How can an antibody cover a patch of exposed aromatic rings while also satisfying the mixed charges beside it? That is the problem posed by this target, a MORN repeat variant from Pseudomonadota, whose strands and loops set tryptophan and phenylalanine among lysine, arginine and glutamate.

Target sequence: MQGKTRYANGQPVFRQEDELLTYYFKTGLKKAQGRSVAGVMQGEWLFWRETGELWQIGHFRDGVKHGDWLRLARDGSVEKRETFAEGKAVRGAAP

Starting antibody Fv: VH: QVQLVQSGAEVKKPGASVKVSCKGSGYEEDIDPVHWVRQAPGQRLEWIGEINPFMKIPRYNQKFKGRVTLTVDISASTAYMELSSLRSEDTAVYYCARITETIYTIEIWGQGTLVTVSS VL: DVVMTQSPLSLPVTPGEPASISCRSSQSLLNSTGDSDLNWYLQKPGQSPQLLIYGASYRASGVPDRFSGSGSGTDFTLKISRVEAEDVGVYYCMQDLTKPLTFGQGTKVEIK

In silico complex, binder last:
């Protein structure tokens, strides 16, 4: 990982445990989390708002967006859904 | 509606560095990269690299790796490109650019920043 | 790196007439869905590039329907059905299948 490993207040910026990579806000709340293999994002990734609610659920393959991506409203309802292949939204895809 | 506003033209001597800013909006809510592209006079457009503003992970064109640094200041809604060890062939217009969420291809461009490197 | 080759490099046109620009890539731009990651930009004099066509054939928002793109894999064409004075500038193809992103040399379209 490049750059600082801690914020000025001492909180970790990220933590890697085996293949699980977690990024944090300065508050210590999770910012993003998912599998990272040799620095490459794979599989399901979760993204949170700074206030703690889930913001996006998505997938990566070989470091690029892949599969289903959901953006959630603060109440947990789905605001937007897209499907990706090789980092691009699949055109004409239906739910 | 995203707009990208870049810093003004720069004149530099060989060996110096330049830092170009790109002010936008929504960087705190955007996991898609900010791209940097340059165009030397009379030449084709050339991709420099990109940076994910949410996780601040850059990716560089190997041609520029070691001389270019991409960063983002979330609180200022500003992305930066710094190019070091300038040479006369680095004279170009430098652009920042972003994709839109509907097409996922570069569509939004800054106005460009002319960087002139001369003795 | 994927090499993008445009032809012609200079294209003088008469207003009201059609124009056609070719772009060829050194390797296939087909992605896994069967679409091609080929885009067309117009850079008018003194301006930033503007996206015209993405995914080989889709018009970007606000782009007039006189612009159309076609092709797949390695060979692509941008057509302007009736050239207008405002269409002058340099047209670039760009591939975004792989990084680094790469552009063609440009085709300068000008009124003769």
């Amino acid at each position: 990982m490049q750059g600082k490993t801690r914020y000025a207040n001492g909180q970790p910026v990220f933590r890697q445990e085996d293949e699980l990579l977690t990024y944090y806000f300065k508050t210590g709340l999770k910012k993003a989390q998912g599998r990272s293999v040799a620095g490459v994002m794979q599989g399901e990734w979760l993204f949170w708002r700074e206030t703690g609610e889930l913001w996006q659920i998505g997938h990566f393959r070989d470091g690029v967006k892949h599969g289903d991506w959901l953006r959630l409203a603060r109440d947990g309802s789905v605001e937007k859904r897209e499907t990706f292949a090789e980092g691009k939204a699949v055109r004409g895809a239906a739910p | 509606q995203v707009q990208l506003v870049q810093s003004g033209a720069e004149v530099k001597k060989p060996g110096a560095s330049v830092k170009v800013s790109c002010k936008g909006s929504g960087y705190e809510e955007d996991i898609d990269p900010v791209h940097w592209v340059r165009q030397a006079p009379g030449q084709r457009l050339e991709w420099i690299g990109e940076i994910n503003p949410f996780m601040k992970i850059p990716r560089y064109n190997q041609k520029f790796k070691g001389r270019v640094t991409l960063t983002v200041d979330i609180s200022a809604s500003t992305a930066y490109m710094e190019l070091s060890s300038l040479r006369s062939e680095d004279t170009a217009v430098y652009y920042c650019a972003r994709i839109t969420e509907t097409i996922y291809t570069i569509e939004i461009w800054g106005q460009g920043t002319l960087v002139t490197v001369s003795s | 790196d994927v090499v993008m080759t445009q032809s012609p490099l200079s294209l003088p046109v008469t207003p009201g007439e059609p124009a056609s620009i070719s772009c060829r890539s050194s390797q296939s731009l087909l992605n896994s869905t069967g679409d091609s990651d080929l885009n067309w930009y117009l850079q008018k004099p003194g301006q930033s590039p503007q996206l015209l066509i993405y995914g080989a054939s889709y018009r970007a928002s606000g782009v007039p329907d006189r612009f159309s793109g076609s092709g797949s894999g390695t060979d692509f064409t941008l057509k302007i059905s009736r050239v207008e004075a405002e269409d002058v500038g340099v047209y670039y193809c760009m591939q975004d299948l792989t990084k680094p992103l790469t552009f063609g040399q440009g085709t300068k379209v000008e009124i003769k």

All structures and binding outcomes here are computed, not measured. Numbering runs sequentially along each chain, not by an antibody scheme. Binder residues are marked VH or VL, and unmarked residues belong to the target.

## Round 1: VH Ile31

In CDR-H1, VH Ile31 rests against the target's Phe47, Trp55, Lys65 and Trp69. Is a colleague right to expect weaker binding from changing VH isoleucine 31 to alanine?

Yes, predicted binding is far weaker, and the variant has no reliable pose. A lone methyl group probably cannot fill the space against these rings.

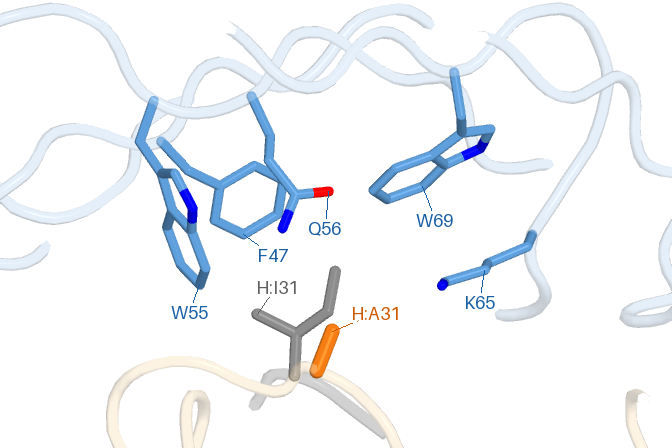
VH isoleucine 31 (gray) to alanine (orange), laid onto the earlier pose, with target Phe47, Trp55, Lys65 and Trp69 in blue. Throughout, dashed lines are the polar contacts of just the one model drawn; some don't hold up in repeat predictions, and the text doesn't count them.

## Round 2: VH Pro58

VH Pro58, in CDR-H2, makes no consistent contact with the target. What does changing VH proline 58 to glutamine do to affinity?

It lowers predicted affinity and leaves the binder's placement uncertain. Contacts do not explain this, though proline's rigidity may help shape the loop.

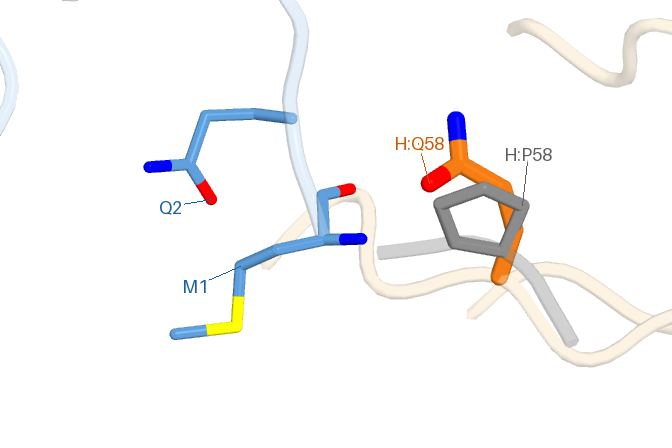
VH proline 58 to glutamine, with target Met1 and Gln2.

## Round 3: VH Phe54

VH Phe54 of CDR-H2 lies against Lys31, Phe47 and Trp55 and has a backbone hydrogen bond with Lys31. Does changing VH phenylalanine 54 to isoleucine help or hurt?

It hurts predicted binding badly, and no dependable complex emerges. Isoleucine is also hydrophobic, so the site probably needs the size or flat face of the ring.

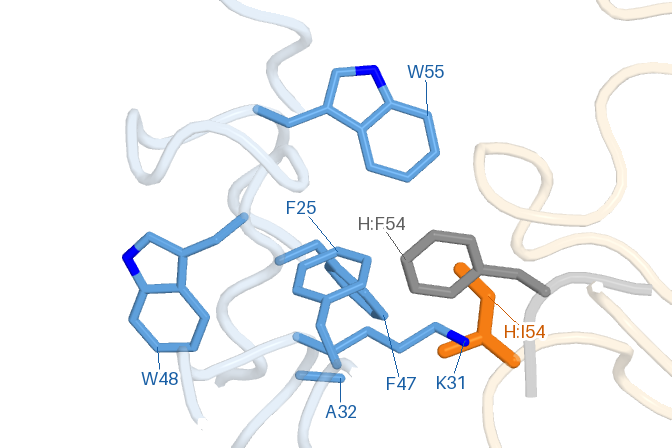
VH phenylalanine 54 to isoleucine, with target Lys31, Phe47 and Trp55.

## Round 4: VH Arg59

VH Arg59, also in CDR-H2, only grazes Gly63. What is the likely effect of VH arginine 59 to leucine?

A large loss in binding is predicted, with no settled pose. So faint a contact hardly explains it, but arginine can donate hydrogen bonds to a loop's backbone and leucine cannot.

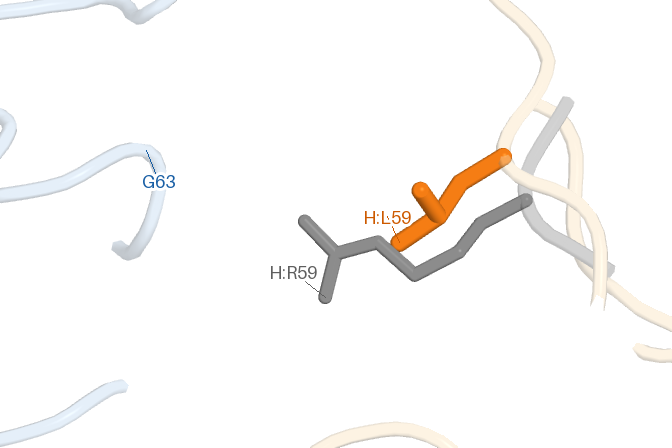
VH arginine 59 to leucine, with target Gly63.

## Round 5: VL Tyr58

In CDR-L2, VL Tyr58 leans on Arg91. Is it true, as a colleague thinks, that changing VL tyrosine 58 to serine weakens binding?

No, predicted binding is comparable. Serine keeps no lasting contact, which suggests that the ring contributes little. The starting sequence remains the best design so far.

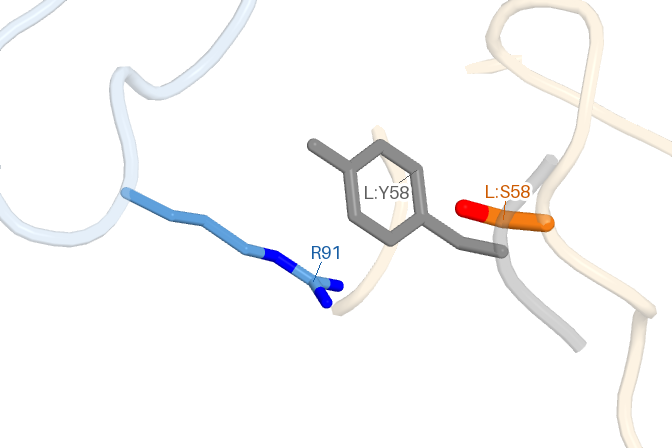
VL tyrosine 58 to serine, with target Arg91.

## Round 6: VH Asp30

VH Asp30 of CDR-H1 brushes Trp55. What does changing VH aspartate 30 to serine do to affinity?

It raises predicted affinity, and the replacement is carried forward. Serine touches Trp55 just as lightly, while VH Glu101 gains a backbone hydrogen bond with Lys80. A neutral side chain may be easier to strip of water beside the aromatic patch.

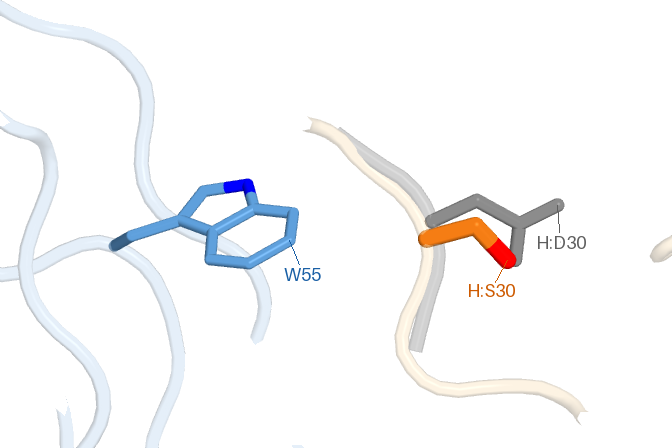
VH aspartate 30 to serine, with target Trp55.

## Round 7: VL Asp37

In CDR-L1, VL Asp37 forms a salt bridge with Lys88 but sits near the like charge of Glu86. Does changing VL aspartate 37 to arginine help or hurt?

It hurts modelled binding and is not kept. Arginine lies against Val64, and the pose shifts. VH Ile57 meets Tyr23 and VH Thr102 makes a backbone hydrogen bond with Ala89, but VH Tyr104 loses its hold on Glu82. VH Glu101 also nears that acid and loses its backbone bond with Lys80. The long, positive side chain probably fits poorly beside Lys88.

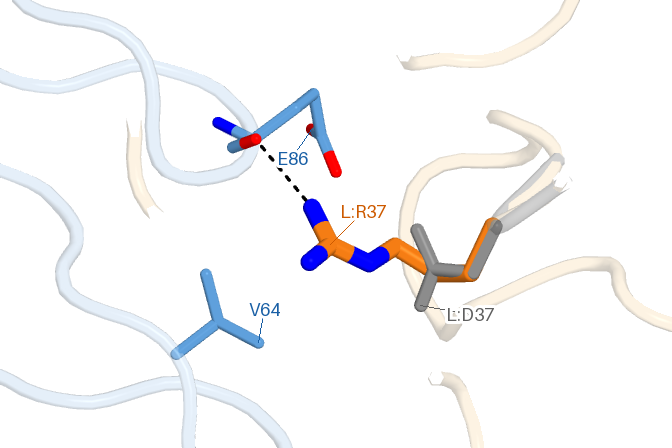
VL aspartate 37 to arginine, with the old binder laid onto the new pose and target Val64 and Glu86 shown.

## Round 8: VL Ser32

VL Ser32, in the same loop, shares a backbone hydrogen bond with Glu86. What is the likely effect of VL serine 32 to tyrosine?

A loss in binding is expected, and the variant cannot be placed reliably. The bulky ring may keep CDR-L1 from approaching the target closely.

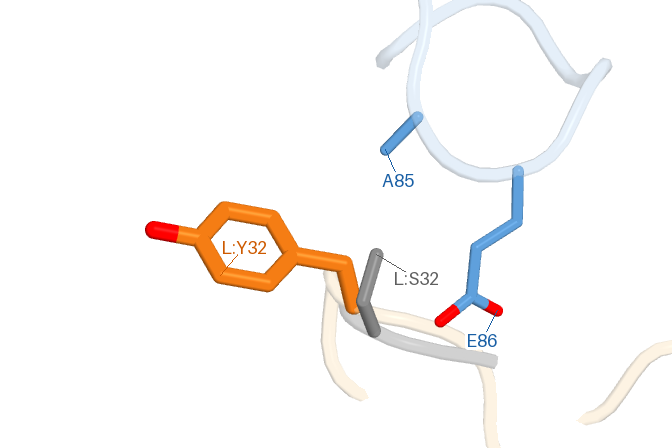
VL serine 32 to tyrosine, with target Ala85 and Glu86.

## Round 9: VH Ile103

VH Ile103 of CDR-H3 lightly touches Lys88 and Arg91. A colleague suspects that the VH isoleucine 103 to threonine variant binds more poorly than the best design so far. Is that so?

No, it is predicted to bind more strongly, and the replacement stays. Threonine just grazes Arg91, and VL Asp37 loses its salt bridge with Lys88. These contacts do not explain the gain, although a smaller, polar residue may suit the charged surroundings.

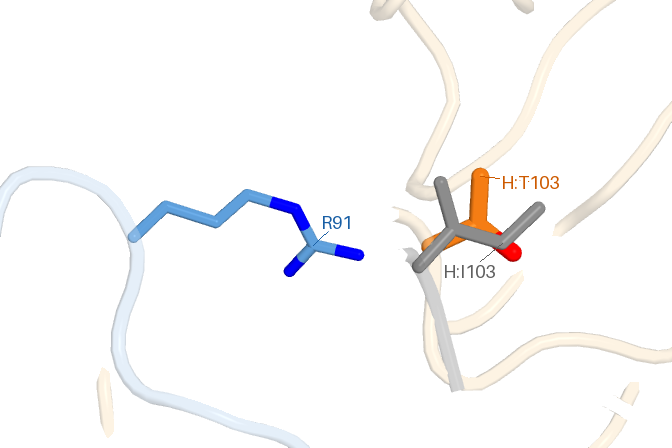
VH isoleucine 103 to threonine, with target Arg91.

## Round 10: VH Tyr104

In CDR-H3, VH Tyr104 nestles against Glu82, Phe84, Lys88 and Ala89, with a hydrogen bond to Glu82 and a backbone one to Lys88. What does changing VH tyrosine 104 to methionine do to affinity?

It sharply lowers computed affinity, leaving no trustworthy pose. Flexible methionine presumably stands in for neither the ring nor its hydroxyl.

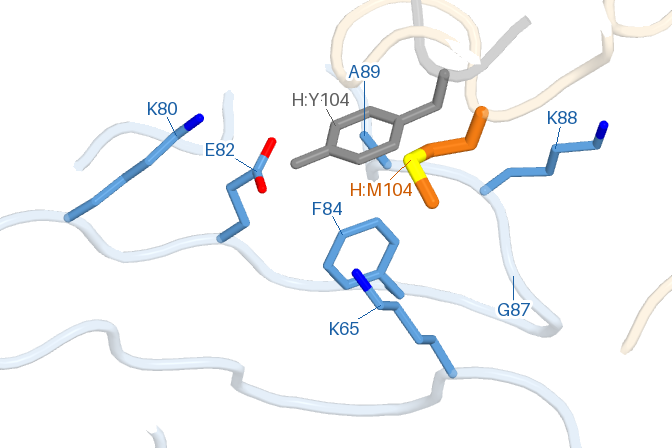
VH tyrosine 104 to methionine, with target Glu82, Phe84, Lys88 and Ala89.

## Round 11: VH Tyr104 again

Changing VH tyrosine 104 to phenylalanine removes only the hydroxyl that bonds to Glu82. Does it help or hurt?

It hurts predicted binding, though less than methionine does, so tyrosine stays. The ring keeps its packing partners and VH Ile57 gains contact with Met41, but the hydrogen bonds are gone. Together, the two variants suggest that both ring and hydroxyl matter.

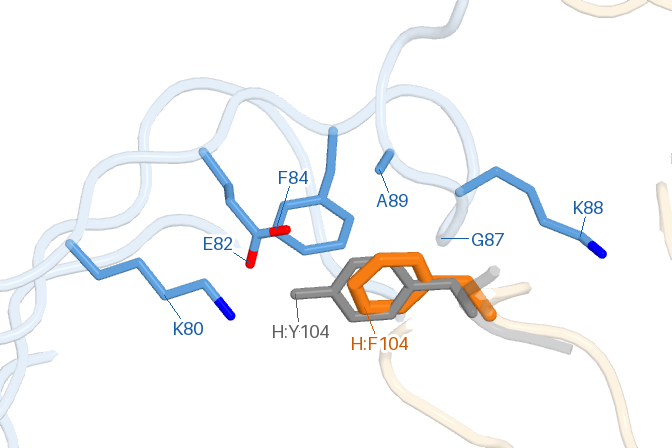
VH tyrosine 104 to phenylalanine, with target Glu82, Phe84, Lys88 and Ala89.

## Round 12: VL Asp37 again

In the best design so far, VL Asp37 only skims Lys88. What is the likely effect of VL aspartate 37 to asparagine?

A gain in binding is predicted, and the replacement is kept. Asparagine settles against Lys88, while Glu86 gains a hydrogen bond from VL Ser32 and contacts with VL Asn31 and VL Leu97. Removing the negative charge without adding arginine's bulk or positive charge probably lets VL close in on Glu86.

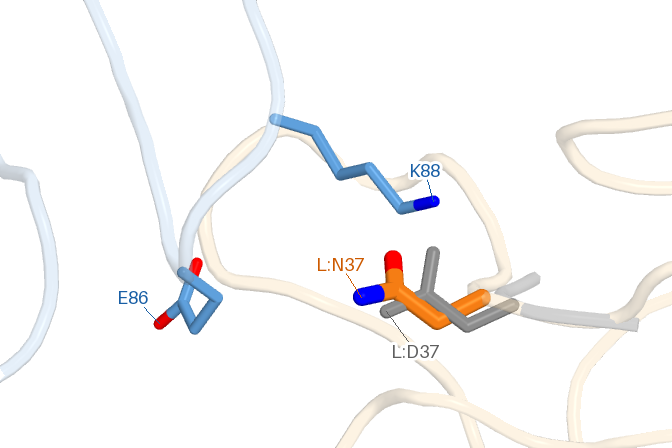
VL aspartate 37 to asparagine, with target Glu86 and Lys88.

## Round 13: VH Glu29

VH Glu29 of CDR-H1 has glancing contact with Arg49 and Trp55. Would a colleague be right that changing VH glutamate 29 to isoleucine weakens binding?

No, modelled binding is about the same, and glutamate is retained. Isoleucine does rest against Trp55, but the added contact seems to bring no net benefit.

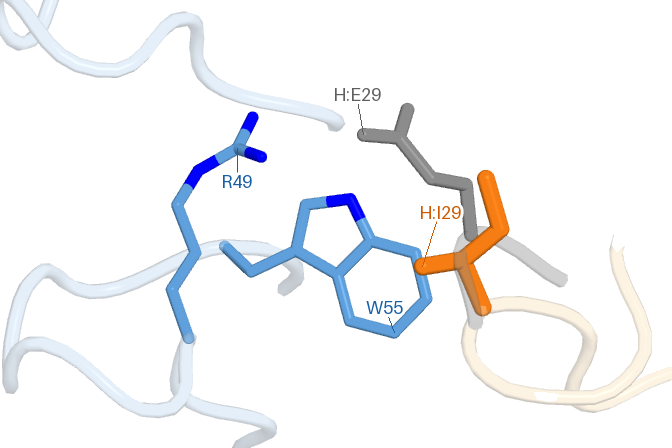
VH glutamate 29 to isoleucine, with target Arg49 and Trp55.

## Round 14: VH Thr105

VH Thr105, in CDR-H3, hydrogen-bonds to Lys88. What does changing VH threonine 105 to aspartate do to affinity?

It lowers predicted affinity greatly, and no convincing pose is found. Lys88 pairs with VL Asp96 in the starting design, so another acid may crowd like charges together or be costly to bury.

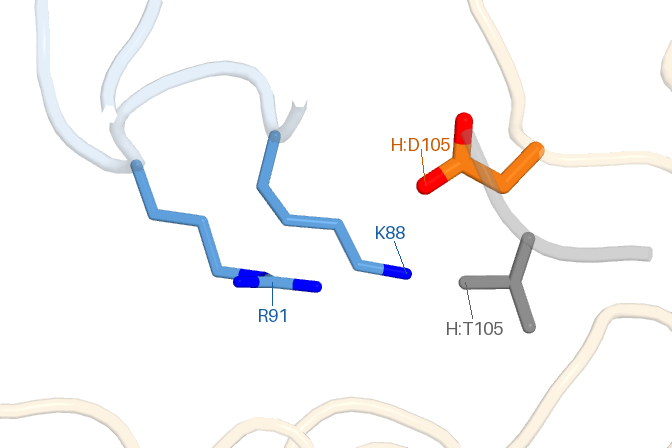
VH threonine 105 to aspartate, laid onto the earlier pose, with target Lys88 and Arg91.

## Round 15: VH Ile31 again

VH Ile31 still sits against Phe47, Trp55, Lys65 and Trp69. Does changing VH isoleucine 31 to leucine help or hurt?

Neither: predicted affinity holds steady, and isoleucine stays. Leucine keeps the aromatic contacts and trades Lys65 for Gln56. Set beside the alanine result, this suggests that hydrophobic bulk matters more than exact branching.

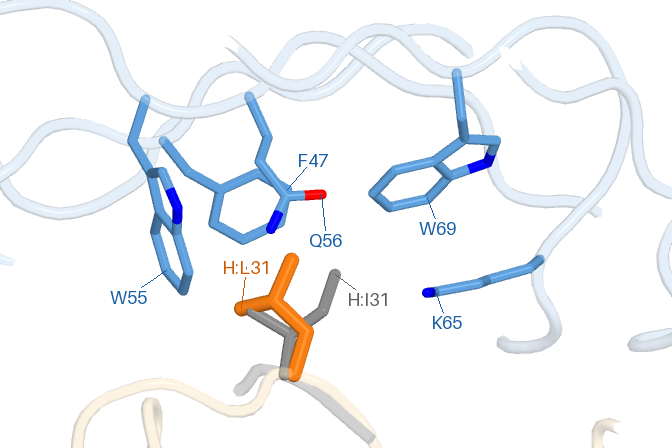
VH isoleucine 31 to leucine, with target Phe47, Trp55, Gln56, Lys65 and Trp69.

## Round 16: VL Lys99

VL Lys99 of CDR-L3 has no stable contact with the target. What is the likely effect of VL lysine 99 to arginine?

A gain in binding is expected, and the replacement is carried forward. Arginine preserves the charge and just reaches Val64, a contact too slight to explain the gain.

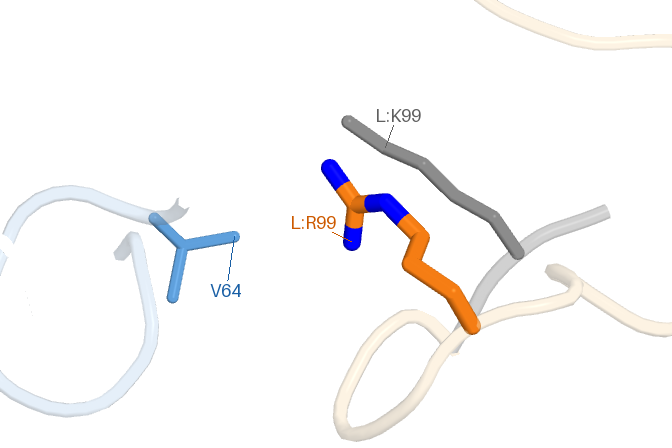
VL lysine 99 to arginine, with target Val64.

## What the target wants

The best design overall combines VH aspartate 30 to serine, VH isoleucine 103 to threonine, VL aspartate 37 to asparagine and VL lysine 99 to arginine. It has a confidently modelled interface and is predicted to bind far better than the start.

Final sequence: VH: QVQLVQSGAEVKKPGASVKVSCKGSGYEESIDPVHWVRQAPGQRLEWIGEINPFMKIPRYNQKFKGRVTLTVDISASTAYMELSSLRSEDTAVYYCARITETTYTIEIWGQGTLVTVSS VL: DVVMTQSPLSLPVTPGEPASISCRSSQSLLNSTGDSNLNWYLQKPGQSPQLLIYGASYRASGVPDRFSGSGSGTDFTLKISRVEAEDVGVYYCMQDLTRPLTFGQGTKVEIK

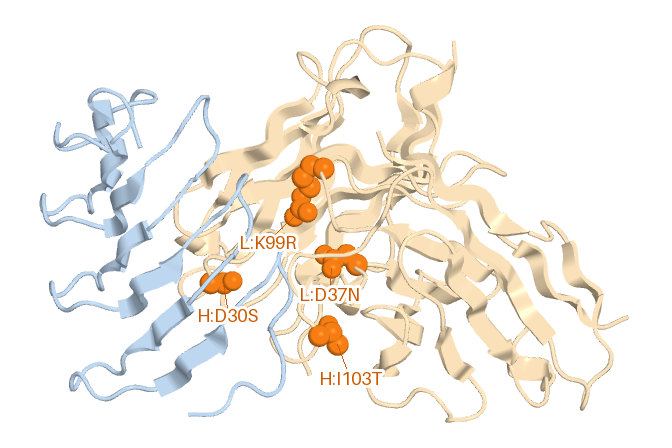
The final complex, with the target pale blue, the binder pale orange and side chains that differ from the start as orange spheres.

The predictions favor substantial hydrophobic side chains against Phe47 and Trp55: isoleucine or leucine at VH 31 and phenylalanine at VH 54. They also favor tyrosine at VH 104, where the ring meets Phe84 and the hydroxyl bonds to Glu82.

Among polar residues, they favor keeping VH Thr105 at Lys88, and VH Arg59, which bonds to the backbone of Asp62 and Gly63 in the final model. That model also has VH Met55 against Trp45 and its neighbors, and salt bridges from VH Asp32 to Lys65, VH Glu101 to Arg71 and Lys80, and VL Asp96 to Lys88, though no round tests these positions.

Elsewhere, the predictions prefer small, neutral polar residues at VH 30, VH 103, VL 32 and VL 37, with proline at VH 58 and arginine at VL 99. They disfavor shrinking the hydrophobic anchors, adding bulk at VL 32 or VL 37, and placing an acid at VH 105 merely because a lysine is nearby.